Fitting a nanobody to the helices of ribosomal protein uL29

A helical surface that mixes alanines with charged residues poses two chemical problems at once. The small methyl groups offer little to grip unless a binder fits closely against them, while the acids and bases nearby are costly to bury without suitable partners. Such a surface is the site here, on the bacterial large ribosomal subunit protein uL29, and the binder is a nanobody. All structures and binding outcomes described are computed, not measured.

The target sequence is: MAELKLKEIRRQLREMSDEDLRKEIAANRAALYDMRRQNALHQLKDTAAIRKARRQIARALTILRERELAREREGKK

The starting nanobody is: QVQLVESGGGLVQAGGSLRLSCAASGIDFSGYSMAWYRQDPGKQRALVARIYGRLMPVYDDSVKGRFTISRDNAKNTVHLQMNSLKPEDTAVYYCNAVDYKTFRDYWGQGTQVTVSS

Here is the predicted structure of the unmutated complex.
């Protein structure tokens, strides 16, 4: 498998704009919907994929939250 | 009109590499999962790789570690880097785009990959 390592995934997410992060979240939510439907039909081969998609959403949301908090600190100055 | 156009296929010796490209017009890739399928003579198309967003690839077991799917949403392109090619990889490869919301899909016309021993 030519899977990206976690270090590289985190680096690429941090390089994304807020808009691109939101697109990445939306794509992973769509992937979750599709995978959960397949799993309910007992057709999902890679059960770890659901966990990977959930973690990707969490990583992207964390970066967005960090940026929101940073903006709040700048605006209080 | 939506069009998907594959390129980069050809003849290569076993152990070699090819890079397939798929360019799209009429859609914005950011709203689609992108995939590569292969078709062997007399068989149905089979998934080789799919990518959700930029960082969520899924691969068939037979190509894991050898093939890499990637996408460039700004250029509306998706690529399949095919390394360590085997004669068993010989097939017509098709680009596929699936709308995240409606599941409507589009297919390219295919590009031939031939791996000689």
């Amino acid at each position: 498998m030519a899977e990206l390592k976690l270090k590289e995934i985190r680096r690429q997410l941090r390089e994304m704009s807020d808009e691109d992060l939101r697109k990445e979240i939306a794509a992973n939510r769509a992937a979750l919907y599709d995978m959960r439907r397949q799993n309910a039909l007992h057709q999902l081969k890679d059960t770890a994929a659901i966990r990977k998609a959930r973690r990707q959403i969490a990583r992207a949301l964390t970066i967005l939250r960090e940026r929101e908090l940073a903006r709040e600190r700048e605006g209080k100055k | 009109q939506v069009q998907l156009v594959e390129s980069g296929g050809g003849l290569v010796q076993a152990g070699g590499s090819l890079r397939l490209s798929c360019a799209a017009s009429g859609i914005d890739f950011s709203g689609y999962s992108m995939a590569w399928y292969r078709q062997d003579p007399g068989k149905q198309r089979a998934l080789v790789a799919r990518i959700y967003g930029r960082l969520m690839p899924v691969y068939d077991d037979s190509v894991k570690g050898r093939f890499t799917i990637s996408r460039d949403n700004a250029k509306n392109t998706v690529h399949l880097q095919m390394n360590s090619l085997k004669p068993e990889d010989t097939a017509v490869y098709y680009c596929n785009a699936v709308d995240y919301k409606t599941f409507r899909d589009y297919w390219g016309q295919g590009t031939q990959v031939t791996v000689s021993s």

Residues are numbered sequentially along each chain, not by an antibody scheme. Of the nanobody's three binding loops, CDR2 makes most of the starting interface. Its Tyr52 lies against target Ala31 and Met35 and hydrogen bonds to Asp34, and its Arg54 pairs with target Asp20, while its Leu55 and Met56 add nonpolar contact. From CDR3, Tyr100 covers target Ala27 and Ala30, and Phe103 meets target Tyr33. Each candidate is made from the running best, initially this design, and compared with it.

The first candidate has glycine in place of Ser30 in CDR1 and asparagine in place of Leu55, and it ranks far worse. Ser30 only grazes target Lys23, whereas Leu55 rests against target Gln12 and Leu13 and makes a backbone hydrogen bond with Glu24. The variant has no reliably modelled pose. A polar amide may suit the leucine's niche poorly, or glycine may loosen CDR1, but the effects cannot be separated.

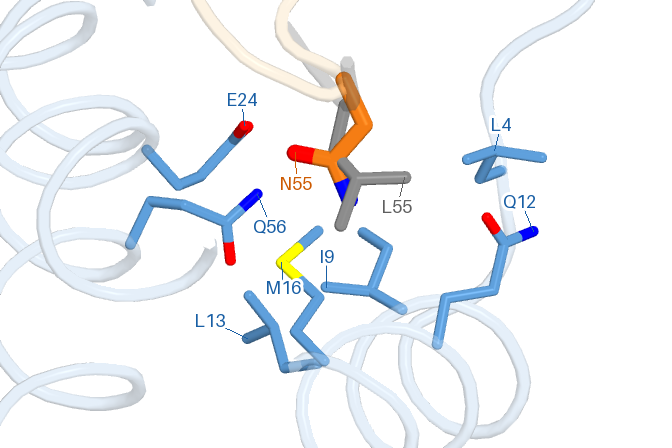
Asparagine in place of Leu55, laid onto the earlier pose near target Gln12, Leu13 and Met16, with the old side chain gray, the new one orange and target residues blue. In every panel, a dashed line is a polar contact in that particular model; the discussion ignores those that don't recur across predictions.

Isoleucine in place of Tyr100 gives a predicted loss. The tyrosine spans target Ala27 and Ala30, while isoleucine contacts Ala26 and Ala27. A side chain that branches next to the backbone may fit this shallow patch less easily.

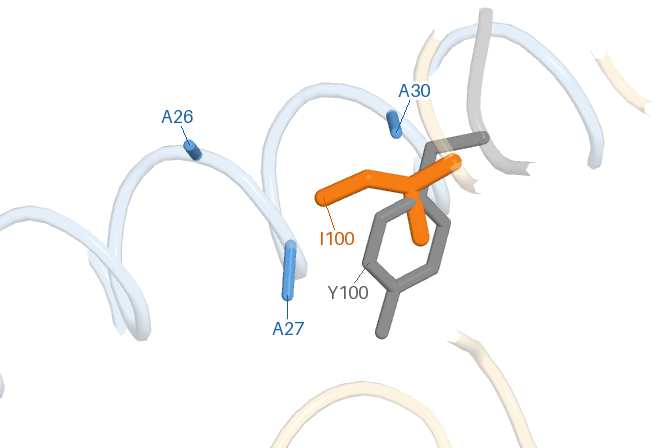
Isoleucine in place of Tyr100, beside target Ala26, Ala27 and Ala30.

With asparagine in place of Gly53 in CDR2, the design ranks far worse. Gly53 lightly touches target Glu24 and Ala27, and the variant cannot be placed with confidence. Glycine needs little room and allows unusual backbone angles, either of which may matter this close to the helix.

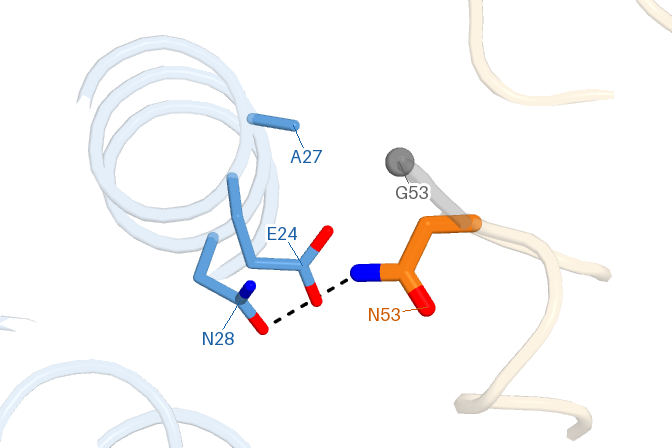
Asparagine in place of Gly53, near target Glu24, Ala27 and Asn28.

Glutamate in place of Lys101 in CDR3 leaves the ranking about the same. Neither residue keeps a steady contact with the target, which probably explains why even a charge reversal matters so little. The edit is not kept.

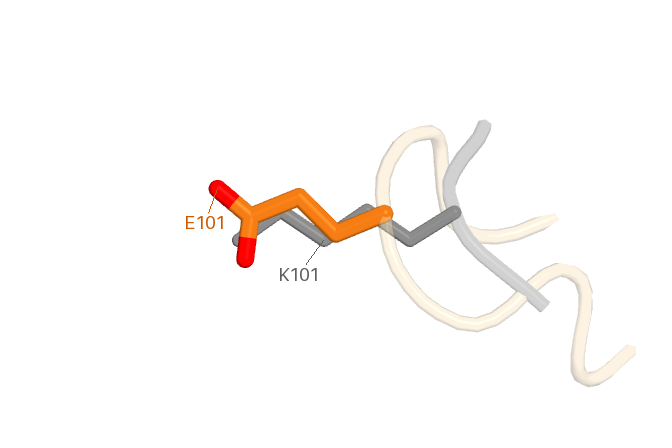
Glutamate in place of Lys101, with no target residue near enough to draw.

Alanine in place of Ser33 in CDR1, together with valine in place of Tyr100, brings a large predicted loss. Ser33 has no consistent target contact, and no dependable pose emerges for the variant. Valine branches as isoleucine does and may cover the target alanines poorly, though the serine edit could also contribute.

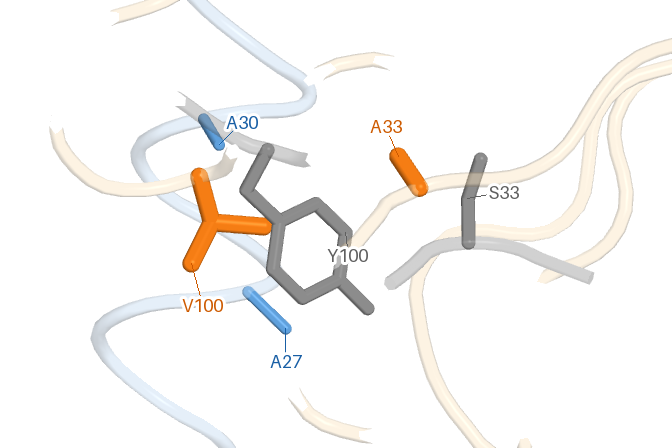
Valine in place of Tyr100 and alanine in place of Ser33, with target Ala27 and Ala30.

The next candidate carries tyrosine in place of Arg54 and phenylalanine in place of Tyr100. It ranks far worse. Arg54 lies along target Met16 and forms a salt bridge with Asp20, which a neutral tyrosine cannot do. That is a plausible cause, but the variant's pose is uncertain and position 100 loses its hydroxyl at the same time.

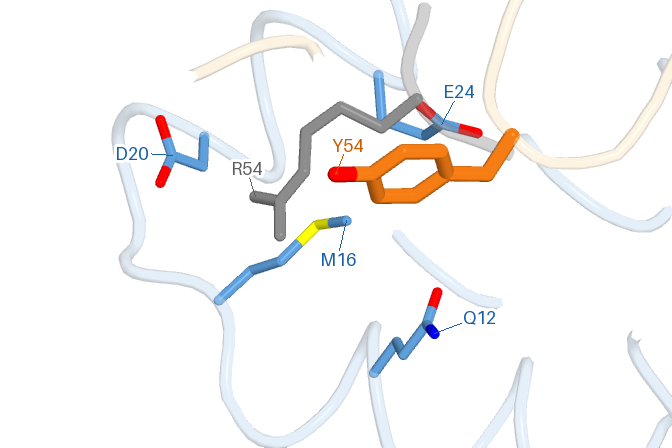
Tyrosine in place of Arg54, near target Met16, Asp20 and Glu24.

Glutamate in place of Ser30 produces a large predicted gain. Where serine scarcely reaches target Lys23, the longer glutamate lies against it and forms a salt bridge. Binder Leu55 also gains a backbone hydrogen bond with target Gln56. The new carboxylate sits near the like charge of target Asp20, but pairing with the lysine appears to outweigh that repulsion. This candidate replaces the starting design as the running best.

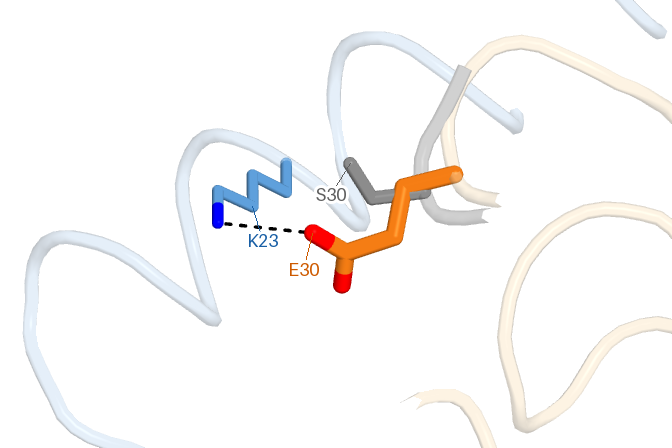
Glutamate in place of Ser30, beside target Lys23.

With proline in place of Tyr52, the candidate ranks worse. Proline touches target Asn28 and Ala31 but gives up the tyrosine's contact with Met35 and its hydrogen bond to Asp34. The pose shifts, so that binder Ser33 meets target Ala30 and Ala31, and binder Tyr37 hydrogen bonds to target Gln38. Meanwhile binder Met56 leaves target Ala49 and Ala53, and the bond to target Gln56 disappears. The new contacts apparently do not repay those lost.

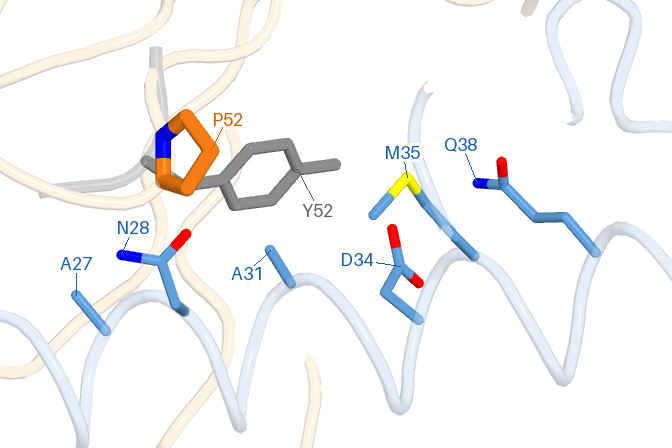
Proline in place of Tyr52, among target Asn28, Ala31, Asp34 and Met35.

Isoleucine in place of Tyr100, now on the design carrying Glu30, gives a large predicted loss. This time isoleucine touches target Ala26 as well as both of the tyrosine's partners, Ala27 and Ala30. The contacts alone do not explain the result, since touching the same residues need not mean fitting them equally well.

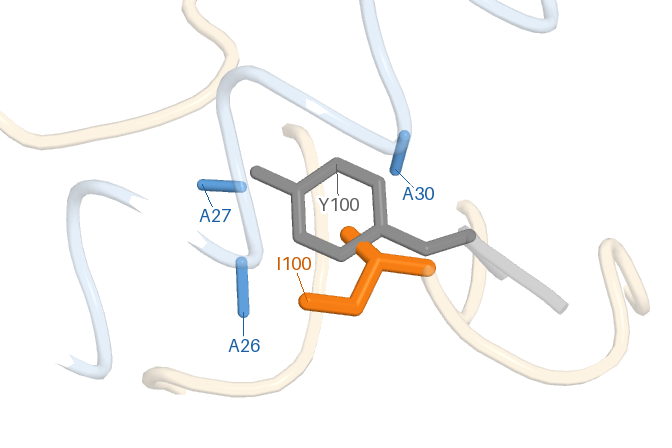
Isoleucine in place of Tyr100, with target Ala26, Ala27 and Ala30.

Methionine in place of Leu55 and glutamine in place of Tyr59, both in CDR2, together rank far worse. Methionine keeps target Gln12 and Leu13 and reaches Ile9, but lacks leucine's contact with Met16 and its backbone hydrogen bonds with Glu24 and Gln56. Position 59 trades packing against target Glu3 for a glancing touch on Met1, and binder Tyr52 loses target Met35. The loop seems less well seated, though neither edit can be blamed alone.

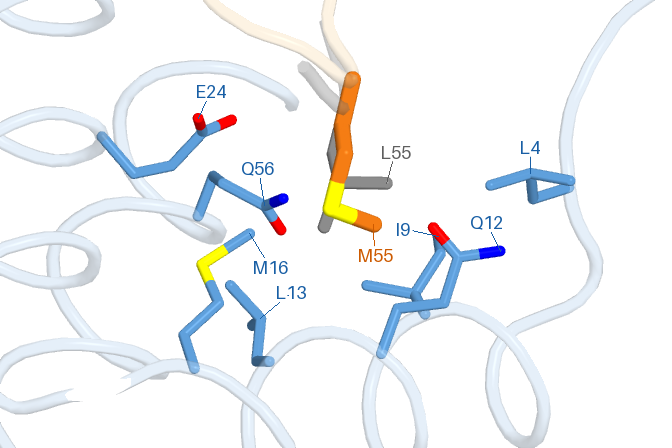
Methionine in place of Leu55, near target Ile9, Gln12, Leu13 and Met16.

Combining phenylalanine in place of Tyr52 with aspartate in place of Tyr100 leads to a large predicted loss. There is no trustworthy pose to inspect, but chemistry suggests two causes. Phenylalanine lacks the hydroxyl to bond with target Asp34, and aspartate brings a charge to the nonpolar patch at target Ala27 and Ala30.

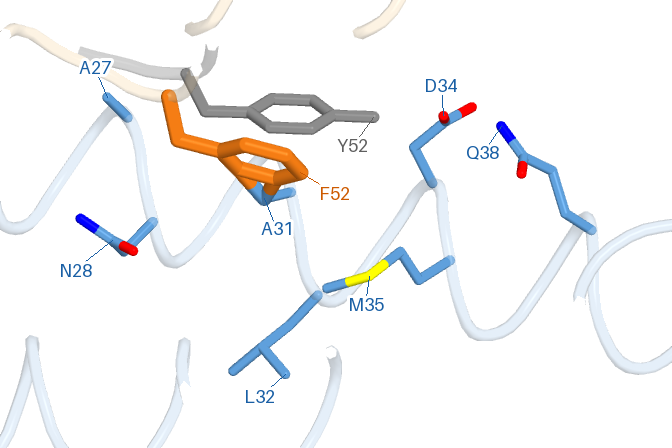
Phenylalanine in place of Tyr52, near target Ala31, Asp34 and Met35.

Leucine in place of Met56, with methionine in place of Pro57 in CDR2, yields a predicted gain. Leucine retains target Lys52 and Ala53 and exchanges Ala49 for Asn28, although binder Leu55 loses its bond with target Gln56. Position 57 has no steady target contact before or after. Leucine may fit more snugly, or removing proline may relax the backbone. Both edits pass into the new running best.

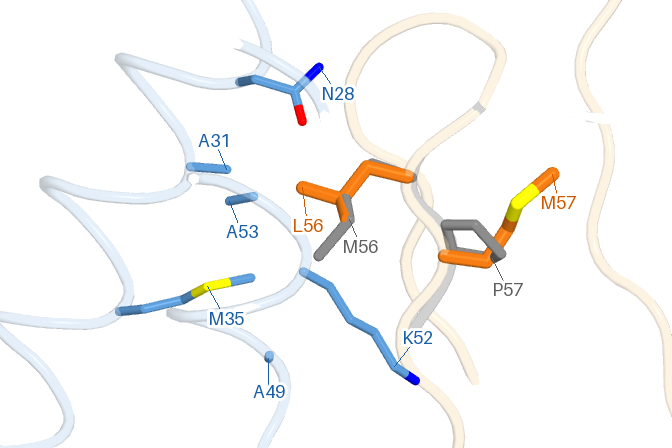
Leucine in place of Met56 and methionine in place of Pro57, with target Asn28, Ala49, Lys52 and Ala53.

A candidate with serine in place of Arg54 and glutamine in place of Tyr100 ranks worse. Serine preserves the backbone hydrogen bond with target Glu24 but loses both Met16 and the salt bridge to Asp20. Glutamine still covers target Ala27 and Ala30, while binder Tyr52 loses its bond to target Asp34. The missing polar interactions are a likely cause, but each edit's share is unknown.

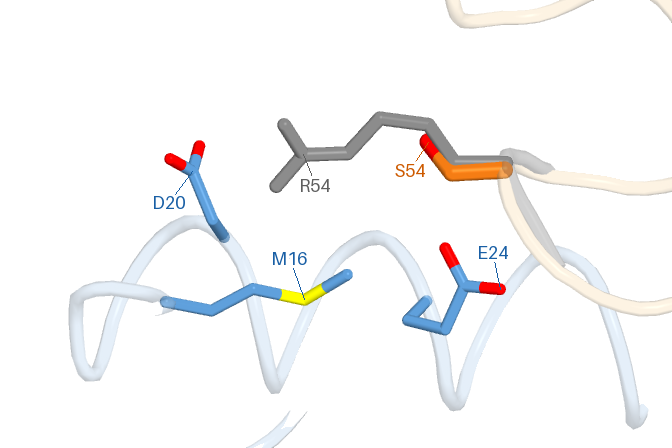
Serine in place of Arg54, with target Met16, Asp20 and Glu24.

Arginine in place of Glu30 causes a large predicted loss. The salt bridge with target Lys23 gives way to two positive charges close together, and binder Leu56 loses contact with target Asn28. Taken with the serine and glutamate results, this suggests that position 30 benefits from negative charge and not simply from length.

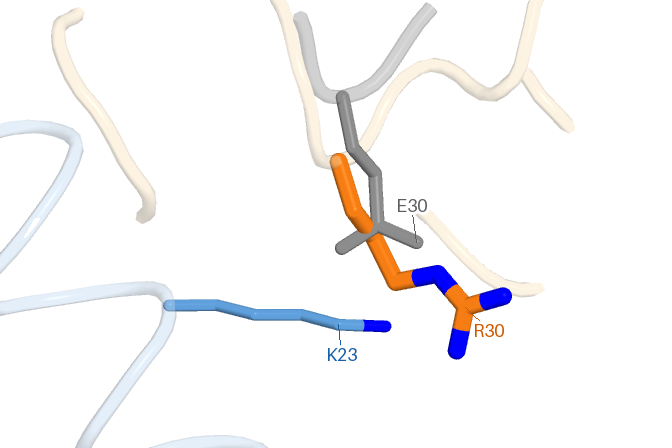
Arginine in place of Glu30, beside target Lys23.

With leucine in place of Tyr100 and arginine in place of Phe103, the ranking is essentially unchanged. Leucine keeps target Ala27 and Ala30. Arginine stays against target Tyr33, turns a packing contact with Asp34 into a salt bridge and hydrogen bonds to the backbone of Ala30. Elsewhere, binder Met57 gains a backbone hydrogen bond with target Lys52, and binder Tyr52 loses target Met35. The edits may each be neutral or may offset one another, and neither is carried forward.

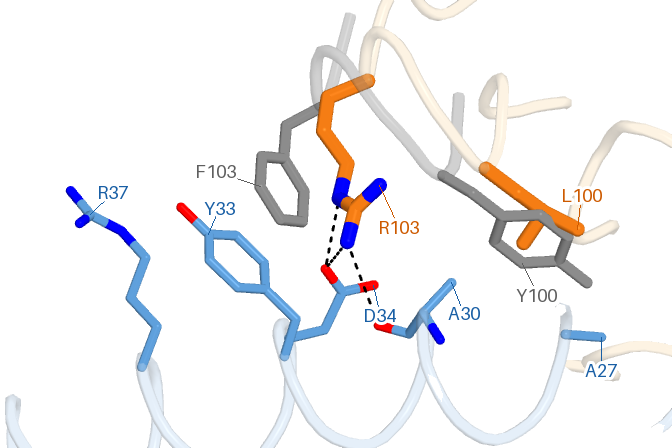
Arginine in place of Phe103 and leucine in place of Tyr100, near target Ala27, Ala30, Tyr33 and Asp34.

Glycine in place of Leu56 ranks far worse. Leucine's packing against target Asn28, Lys52 and Ala53 vanishes, leaving only a faint contact with Glu24. A salt bridge appears between binder Asp60 and target Lys45, but it seems a poor substitute for a nonpolar side chain filling this space.

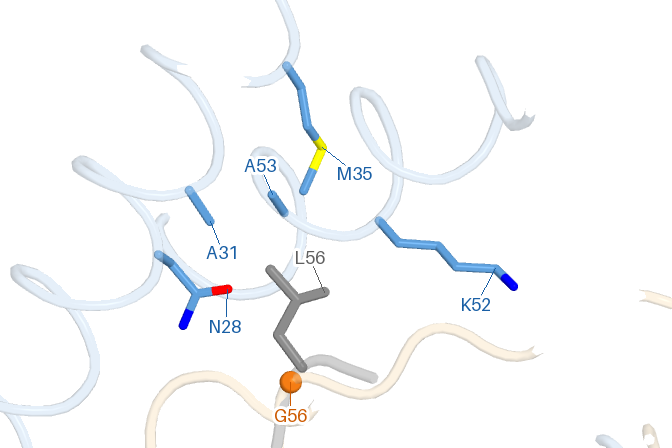
Glycine in place of Leu56, with target Asn28, Lys52 and Ala53.

Lysine in place of Tyr59 makes no appreciable difference to the ranking. In the running best the tyrosine only brushes target Asp46, and lysine likewise brushes target Ala2, so the position appears peripheral. The edit is not adopted.

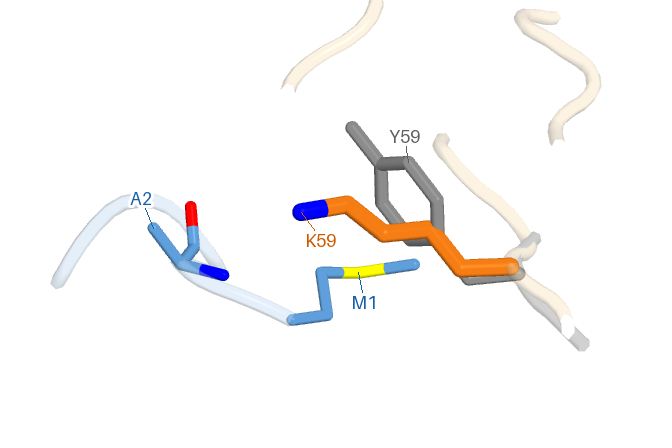
Lysine in place of Tyr59, near target Met1 and Ala2.

The best design overall has glutamate in place of Ser30, leucine in place of Met56 and methionine in place of Pro57. It ranks far better than the start, and its interface is predicted with confidence.

Its sequence is: QVQLVESGGGLVQAGGSLRLSCAASGIDFEGYSMAWYRQDPGKQRALVARIYGRLLMVYDDSVKGRFTISRDNAKNTVHLQMNSLKPEDTAVYYCNAVDYKTFRDYWGQGTQVTVSS

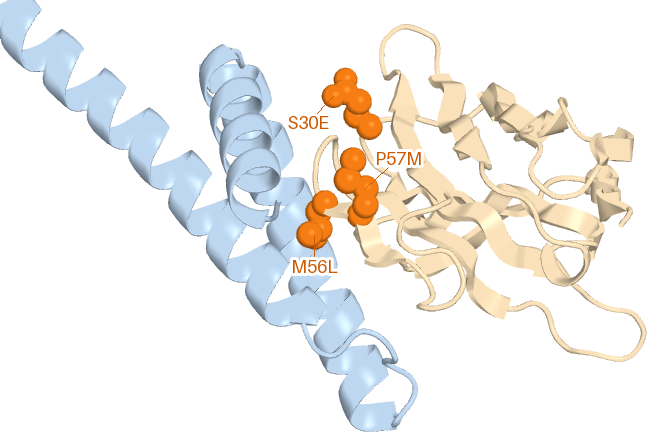
The whole final complex, with the target pale blue, the binder pale orange and the side chains that differ from the start as orange spheres.

Against this target, the predictions favor close nonpolar packing flanked by matched charges. The clearest gain comes from glutamate at binder position 30, facing target Lys23. In CDR2 they favor tyrosine at 52 for target Ala31, Asp34 and Met35, glycine at 53, and a substantial nonpolar side chain at 56 for target Lys52 and Ala53, best as leucine accompanied by methionine at 57. Arginine at 54 for target Asp20 and leucine at 55 for target Gln12, Leu13 and Met16 also appear worth keeping, though that evidence comes from paired edits. In CDR3, tyrosine at 100 and phenylalanine at 103 cover the target's alanine patch and Tyr33, with leucine and arginine together a comparable alternative. The predictions disfavor a positive charge at 30, proline at 52, asparagine at 53, removal of the side chain at 56 and isoleucine at 100.